# A nanobody against an ArnR1-like winged helix protein

The starting design is a 114-residue nanobody that lies against its target using framework residues as well as its CDR loops. The target is an ArnR1-like winged helix-turn-helix domain-containing protein from Candidatus Thermoplasmatota.

Target sequence: MARRYRTKVTLYYEILRSVRDRGAAQPTRIMYDVNLPYSKLKEMLEEMVSKGLLAERREGKSVEYSITEEGLRLLVKLEDVLRSLRRLGLQV

Starting design: QVQLVESGGGLVQAGGSLRLSCAASGSISSAYLMGWYRQAPGKQRELVAAITRSGLTSYADSVKGRFTLSRDNAKNTVYLQMNSLKPEDTAVYYCNVVSRRAYWGQGTQVTVSS

Predicted structure:
Amino acid sequence: MARRYRTKVTLYYEILRSVRDRGAAQPTRIMYDVNLPYSKLKEMLEEMVSKGLLAERREGKSVEYSITEEGLRLLVKLEDVLRSLRRLGLQV
Amino acid sequence: QVQLVESGGGLVQAGGSLRLSCAASGSISSAYLMGWYRQAPGKQRELVAAITRSGLTSYADSVKGRFTLSRDNAKNTVYLQMNSLKPEDTAVYYCNVVSRRAYWGQGTQVTVSS
């Protein structure tokens, strides 16, 4: 079983896409989409909230994330860049 | 409480058009993200299109070029113009509105016959 190593930029992209595609997402759903251990995901989600890319809503023990306008802006830019790289035959 | 009023769903022939609208009302500060998601039987709910307050849009690849999302910020209303409809577009379409929290509509059925 091969272990995949992803840059922080790639992880940001995957997390933003997961949350955008679901509309809003609990961490367990994002974990499934991104295939990332919970402790690492939690660290990244907290960072992304602090940077204004995600918004967090807590209800007791439940937590949910939604994409912000800045998060969507970054995601759209990343999608465009990745599309261009793939056209050139680059694996990302 | 926030209410989402969805309209515009129905039955249409392949190649036809429908326009969905969703008005958000209640104790909502201007929504910063609005959009549509859809779910066909036995499938996961998927993004159709989302739009920010500033007008930045994001579309699923499967609808790009056929669907146009727009919003009226003064009315907190989002519109989805669906052209060149295909049977695979058949689904329940859910309005999604994000402000301090995410709100979901009850869904409206779109059925595209061949």

Numbering is sequential along each chain, rather than by an antibody scheme. The binder's framework residues Tyr37, Leu47 and Trp104 cover the target from Arg20 to Gly23. In CDR2, Thr52 and Leu56 rest on the target helix bearing Glu69, Leu72 and Arg73, while Ser54 and Ser58 hydrogen-bond to target Glu69 and Arg20, respectively.

All structures and binding effects here are predictions, so experiments could disagree. Each design is made from, and compared with, the best so far, called the incumbent.

## The CDR loops and the target helix

Q: Would p.Thr52Arg with p.Ser54Gly make the binder better?

A: Probably not; predicted binding is far worse. The incumbent meets target Glu69 through both Thr52 and Ser54. The variant cannot be placed reliably, so its contacts are unknown and disruption of that patch is only a guess.

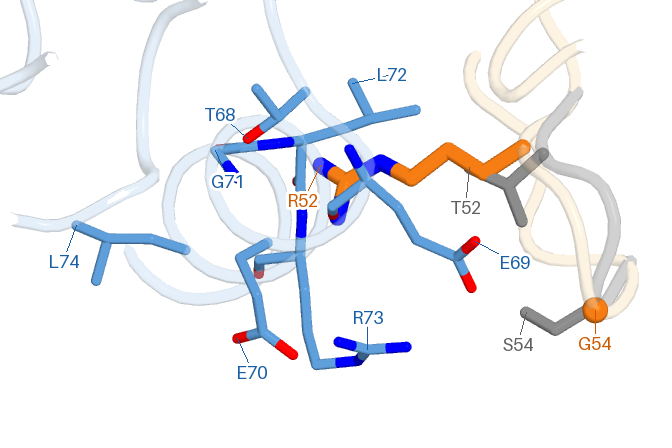
Mutations p.Thr52Arg and p.Ser54Gly laid onto the earlier pose, with old side chains gray, new ones orange, and target residues, including Glu69, Leu72 and Arg73, blue. Only one of the repeated predictions is pictured each time, with dashes for its possible hydrogen bonds; the text counts only contacts that most of the models share.

Q: Is p.Tyr32Trp with p.Leu33Phe a stronger binder, a weaker binder, or no change?

A: A much weaker binder, as modelled. In CDR1, Trp32 keeps target Thr68 and adds Glu69, while Phe33 presses on target Ile67 and Leu72, which leucine only grazes. Binder Ser58 loses target Leu72, so the added bulk may disturb the fit elsewhere.

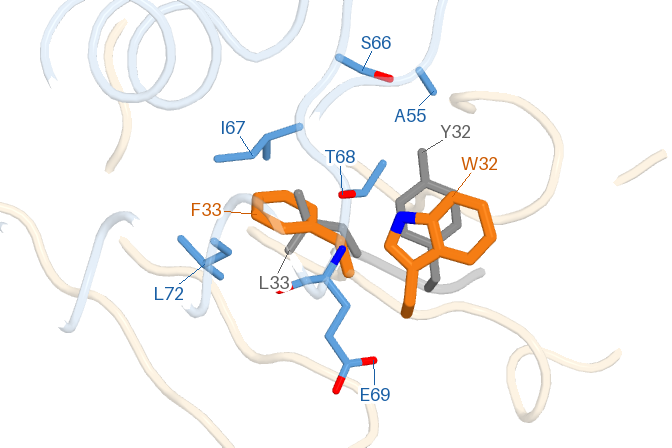
Mutations p.Tyr32Trp and p.Leu33Phe beside target Ile67, Thr68, Glu69 and Leu72.

Q: Would the nanobody bind better or worse after p.Ser54Leu and p.Asn96Arg?

A: Worse, the prediction says. Arg96 in CDR3 turns a faint contact with target Gly23 into a hydrogen bond to its backbone, but binder Tyr37 loses its own bond there. Leu54 also cannot keep serine's hydrogen bond to target Glu69. The losses may outweigh the gains.

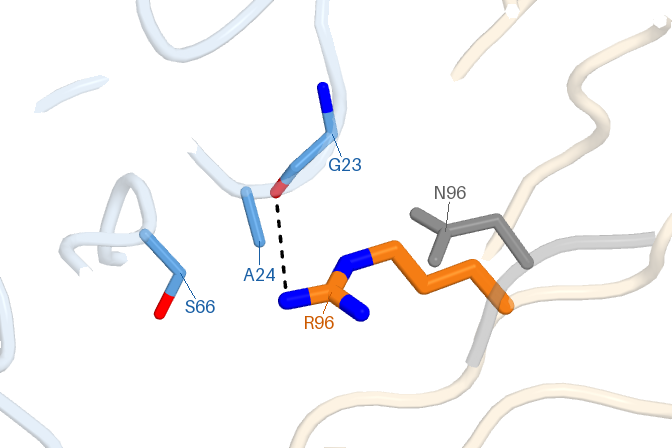
Mutation p.Asn96Arg near target Gly23, Ala24 and Ser66.

Q: My colleague thinks p.Ser58Asp binds more poorly than the incumbent. Is that true?

A: No, it is predicted to bind more strongly, and it becomes the incumbent. The hydrogen bond to target Arg20 becomes a salt bridge, and contact with target Leu72 remains. That charge pairing plausibly outweighs repulsion from nearby target Glu79. The pose also shifts: the backbone of binder Arg53 replaces Ser54 in bonding to target Glu69, and binder Leu47 gains a backbone hydrogen bond with target Asp21.

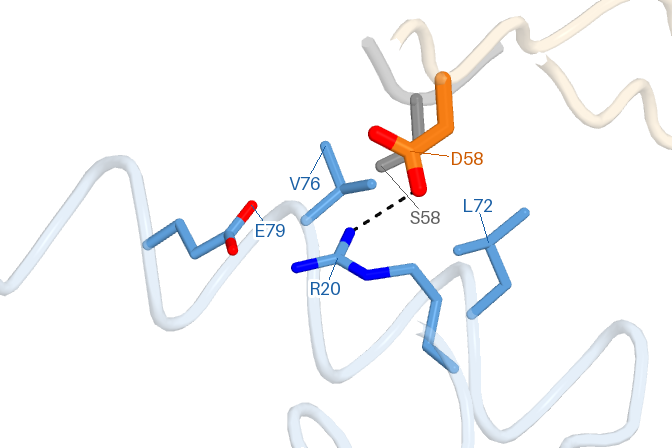
Mutation p.Ser58Asp among target Arg20, Leu72, Val76 and Glu79.

Q: Would p.Ala50Trp with p.Thr52Trp improve the binder?

A: Probably not; it is computed to be far worse. In the incumbent's CDR2, Ala50 skims target Leu72 and Thr52 rests on target Glu69. No dependable pose emerges for the variant, perhaps because two indole rings are too much to fit against the helix.

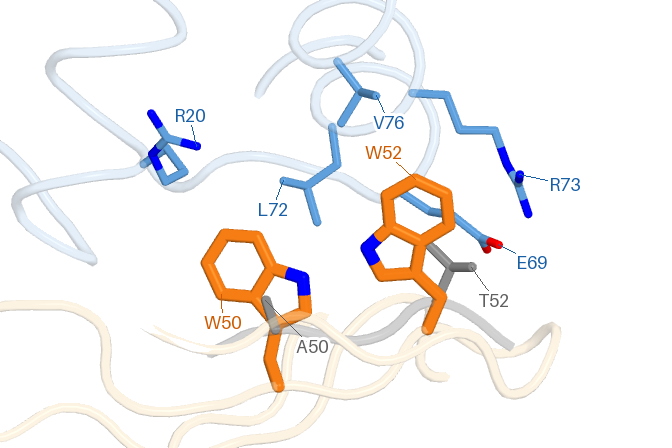
Mutations p.Ala50Trp and p.Thr52Trp with target Arg20, Glu69, Leu72 and Arg73.

## Around the target's Ser66 to Glu69 stretch

Q: Where does p.Val98Ser belong: stronger, weaker, or unchanged?

A: Much weaker, by prediction. Val98 in CDR3 sits against target Ser66 and Thr68, whereas serine only brushes target Gly23 and Ser66. Serine seems to give up valine's packing without supplying a hydrogen bond in return. Binder Ser54 also takes the bond to target Glu69 back from binder Arg53.

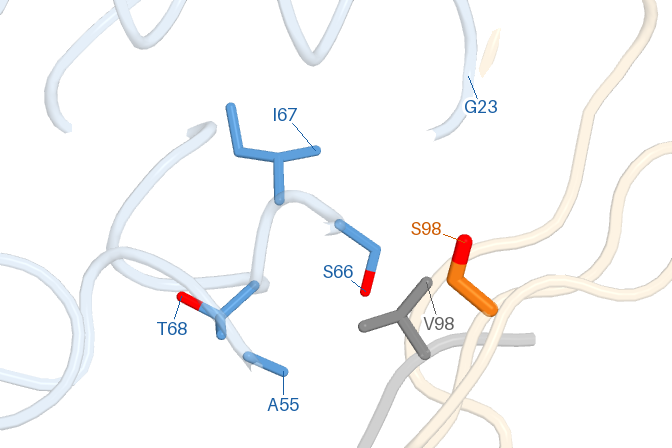
Mutation p.Val98Ser facing target Gly23, Ser66 and Thr68.

Q: Is binding better or worse after p.Ser54Ile and p.Val98Ile?

A: Far worse, as modelled. Ile98 keeps target Ser66 but loses Thr68, despite being larger than valine. Ile54, like the serine it replaces, hardly reaches the target helix, so the extra hydrophobic surface appears to buy no packing.

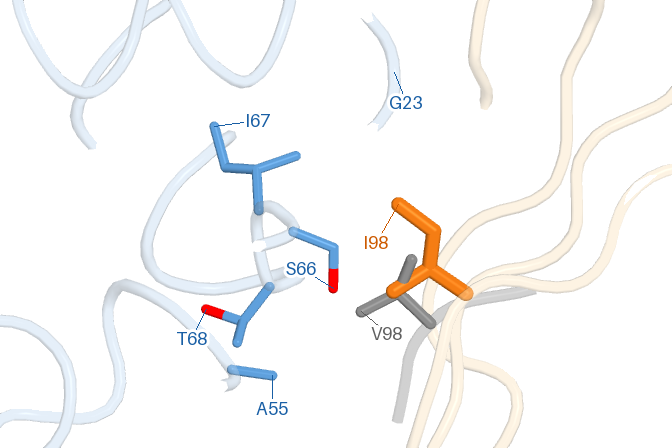
Mutation p.Val98Ile facing target Ser66, Ile67 and Thr68.

Q: A colleague expects p.Leu33Ile with p.Ala102Ser to weaken binding. Do you agree?

A: Yes, predicted binding is weaker. Ile33 meets the same target residues as leucine, while Ser102 in CDR3 exchanges faint contacts with target Arg57 and Ser66 for one with Gly23. The cost may be indirect, since binder Leu47 and Arg53 lose their backbone hydrogen bonds to the target.

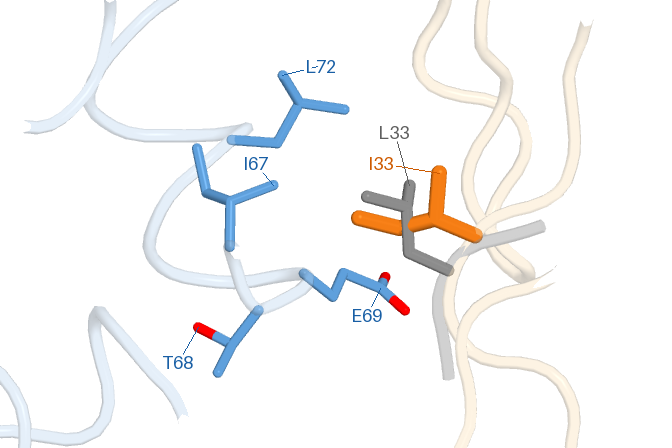
Mutation p.Leu33Ile against target Ile67, Thr68, Glu69 and Leu72.

Q: Would p.Ala31Ser with p.Val98Asn make a better binder?

A: Probably, yes; predicted binding improves, and both mutations join Asp58 in the incumbent. Ser31 in CDR1 hydrogen-bonds to target Glu69, where alanine has no lasting contact. Asn98 trades valine's packing for a hydrogen bond to the backbone of target Ile67. Its amide may reach a partner that serine at this position cannot, though neither mutation can be credited alone.

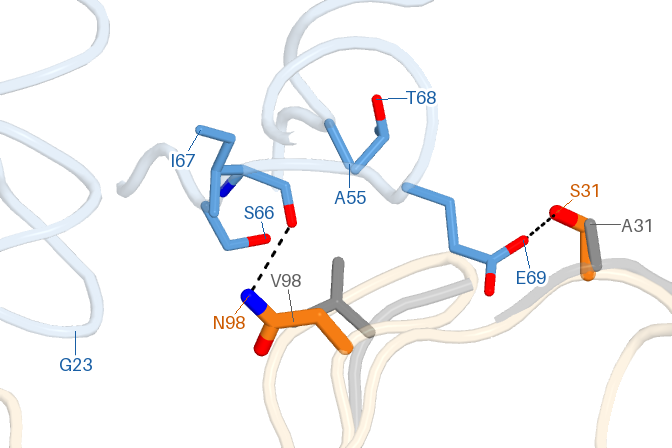
Mutations p.Ala31Ser and p.Val98Asn along target Ser66, Ile67, Thr68 and Glu69.

## CDR2 between target Arg20 and Glu69

Q: How would you sort p.Ala50Phe with p.Thr52Ile: stronger, weaker, or no change?

A: Far weaker, as computed. Phe50 lies against target Arg20 and Leu72, where alanine makes little contact, and Ile52 adds target Arg73 to Glu69. Binder Leu56, however, loses target Val76. Larger side chains may keep CDR2 from seating evenly.

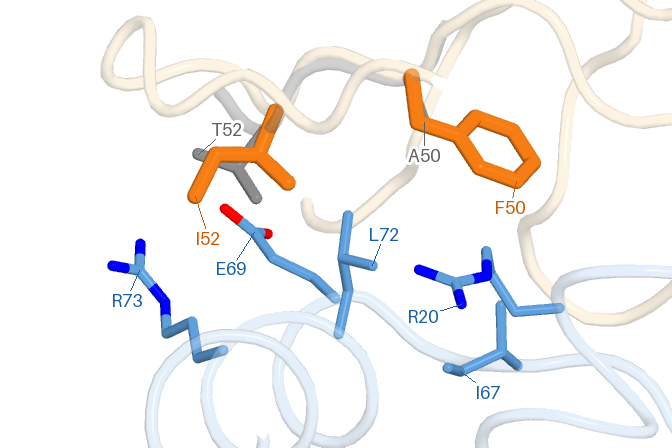
Mutations p.Ala50Phe and p.Thr52Ile near target Arg20, Glu69, Leu72 and Arg73.

Q: Would the nanobody bind better or worse with p.Thr52Pro and p.Asp58Glu?

A: Much worse, it is predicted. Glu58 retains the salt bridge to target Arg20 but loses aspartate's packing against target Leu72 and Val76. Pro52 still meets target Glu69, yet it removes a hydroxyl and restricts the backbone. Either the longer acid or the stiffer loop could be responsible.

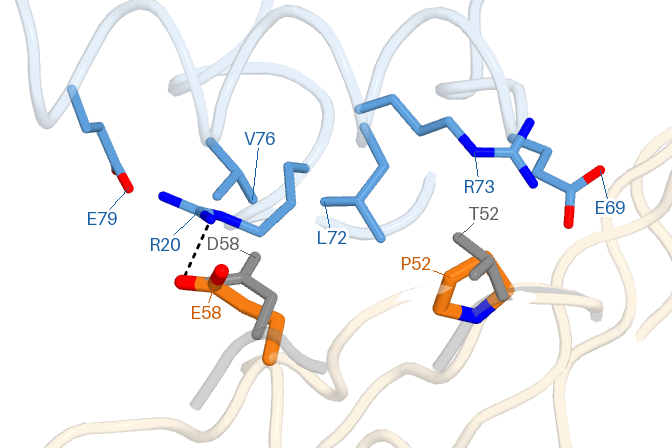
Mutations p.Thr52Pro and p.Asp58Glu with target Arg20, Glu69, Leu72 and Val76.

## The rim and the target's strands

Q: My colleague suspects p.Tyr32Asn with p.Ser99Asp binds less well than the incumbent. What is your opinion?

A: No, modelled binding is stronger, and both mutations are carried forward. Asn32 only grazes target Glu69, as tyrosine does, and Asp99 in CDR3 loses serine's faint contact with target Ala55. The contacts do not explain this gain.

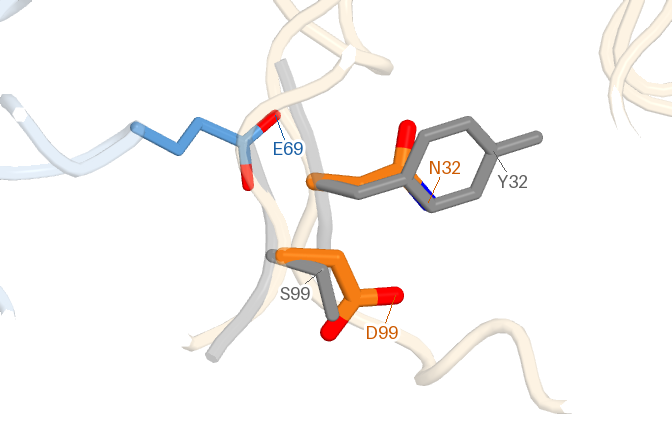
Mutations p.Tyr32Asn and p.Ser99Asp with target Glu69.

Q: Would p.Arg100Tyr with p.Arg101Leu help?

A: Probably not; predicted binding is far worse. Leu101 keeps contact with target Arg57 and removes a meeting of positive charges, while Tyr100, like arginine, stays marginal near target Ala55. Binder Arg53 stops packing against target Glu69, but these changes hardly explain so large a drop.

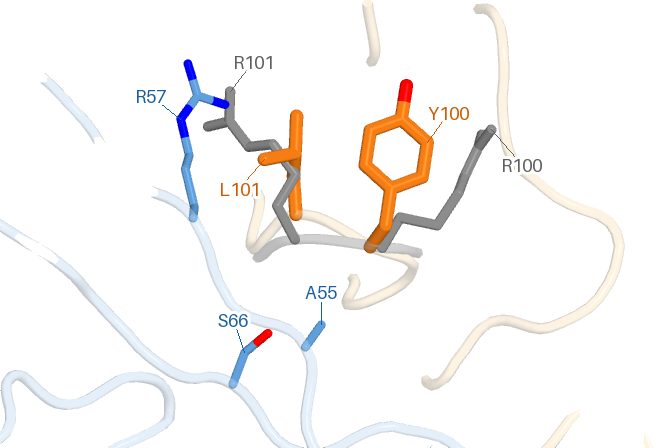
Mutations p.Arg100Tyr and p.Arg101Leu beside target Ala55, Arg57 and Ser66.

Q: Which bin takes p.Arg53Leu with p.Arg101Met: stronger, weaker, or no change?

A: Weaker, as modelled. Met101 lies against target Arg57 without arginine's like charge. Leu53 keeps the backbone hydrogen bond to target Glu69 but loses the packing there. A long, positive side chain may suit that acidic neighbour better, although the two mutations are not separated.

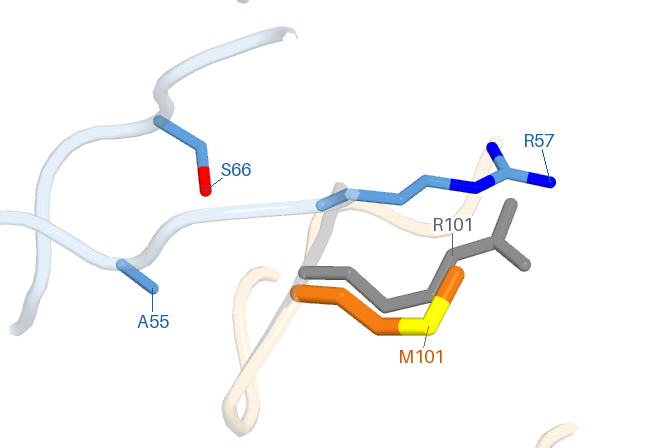
Mutation p.Arg101Met beside target Ala55, Arg57 and Ser66.

Q: Does binding get better or worse after p.Ala50Val and p.Ala102Lys?

A: Far worse, by prediction. Both alanines make only light contact, whereas Val50 presses on target Leu72 and Lys102 forms a salt bridge with target Glu64. Meanwhile target Glu69 loses its hydrogen bond from binder Ser31 and its packing with binder Arg53. The new contacts may come at the expense of more useful ones.

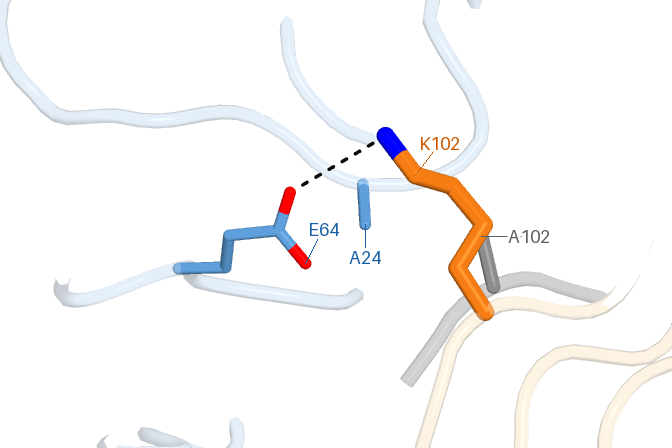
Mutation p.Ala102Lys near target Ala24 and Glu64, with the old binder laid onto the new pose.

## The patch around target Leu72

Q: Is it true, as my colleague thinks, that p.Ala50Pro binds more poorly?

A: No, predicted binding is comparable, and the incumbent stays. Pro50 makes firmer contact with target Leu72 than alanine does, while binder Asp58 loses its contact with that leucine. The two effects may cancel.

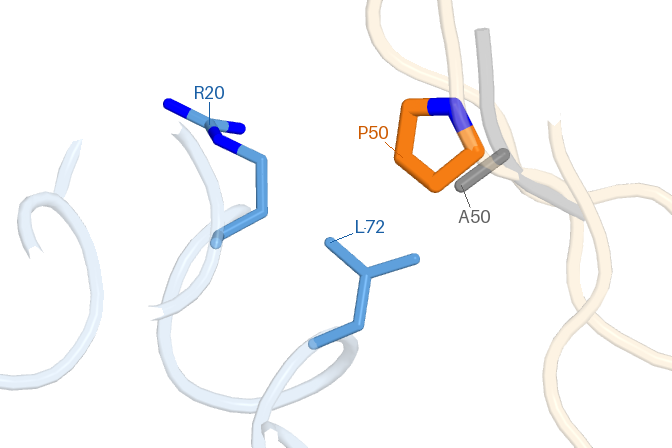
Mutation p.Ala50Pro next to target Arg20 and Leu72.

Q: Would p.Leu33Phe with p.Asp58Asn make the binder better?

A: Probably not; it is expected to bind far worse. Neutral Asn58 hydrogen-bonds to target Arg20 and Glu79 but gives up the salt bridge. Phe33 spreads beyond target Leu72 onto Ile67, Thr68 and Glu69, while binder Arg53 and Asn98 lose their hydrogen bonds. Both lost charge and added bulk are plausible causes.

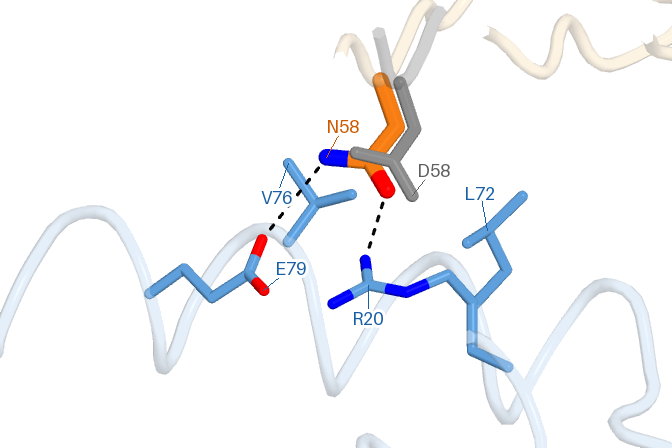
Mutation p.Asp58Asn among target Arg20, Leu72, Val76 and Glu79.

## The whole interface

The best design carries p.Ala31Ser, p.Tyr32Asn, p.Ser58Asp, p.Val98Asn and p.Ser99Asp. It is predicted to bind far better than the start, with a confidently modelled interface.

Final design: QVQLVESGGGLVQAGGSLRLSCAASGSISSSNLMGWYRQAPGKQRELVAAITRSGLTDYADSVKGRFTLSRDNAKNTVYLQMNSLKPEDTAVYYCNVNDRRAYWGQGTQVTVSS

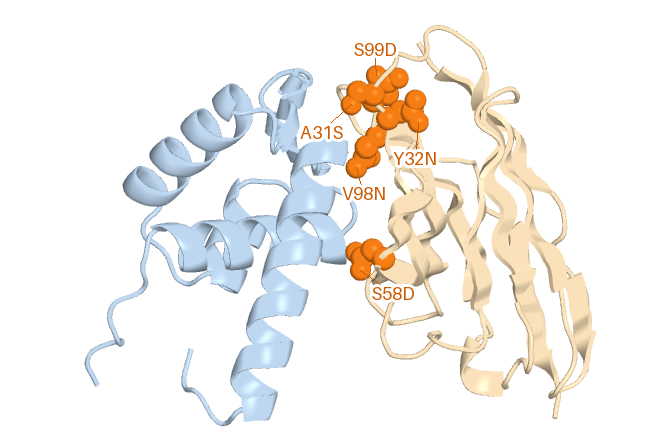
The final complex, with the target pale blue, the binder pale orange, and side chains that differ from the start as orange spheres.

The predictions favor a short acid at binder position 58, pairing with target Arg20 while resting on target Leu72 and Val76. This is the only gain traced to a single mutation. They also favor compact hydrogen-bonding side chains, tested together: Ser31 for target Glu69 and Asn98 for the backbone of target Ile67. The binder's Asn32 and Asp99 help as a pair, for unclear reasons.

The favored design keeps Leu33, Thr52, Arg53 and Leu56 against the target helix, and framework Tyr37, Arg45, Leu47 and Trp104 over target Arg20 to Gly23.

The predictions disfavor serine at binder position 98. On the less certain evidence of paired mutations, they also disfavor aromatic rings at binder positions 33 and 50, replacing Thr52 or Asp58, and swapping the arginines at 53, 100 and 101 for hydrophobic residues. Extra packing or a new salt bridge does not ensure a predicted gain, so check each against what the rest of the interface loses.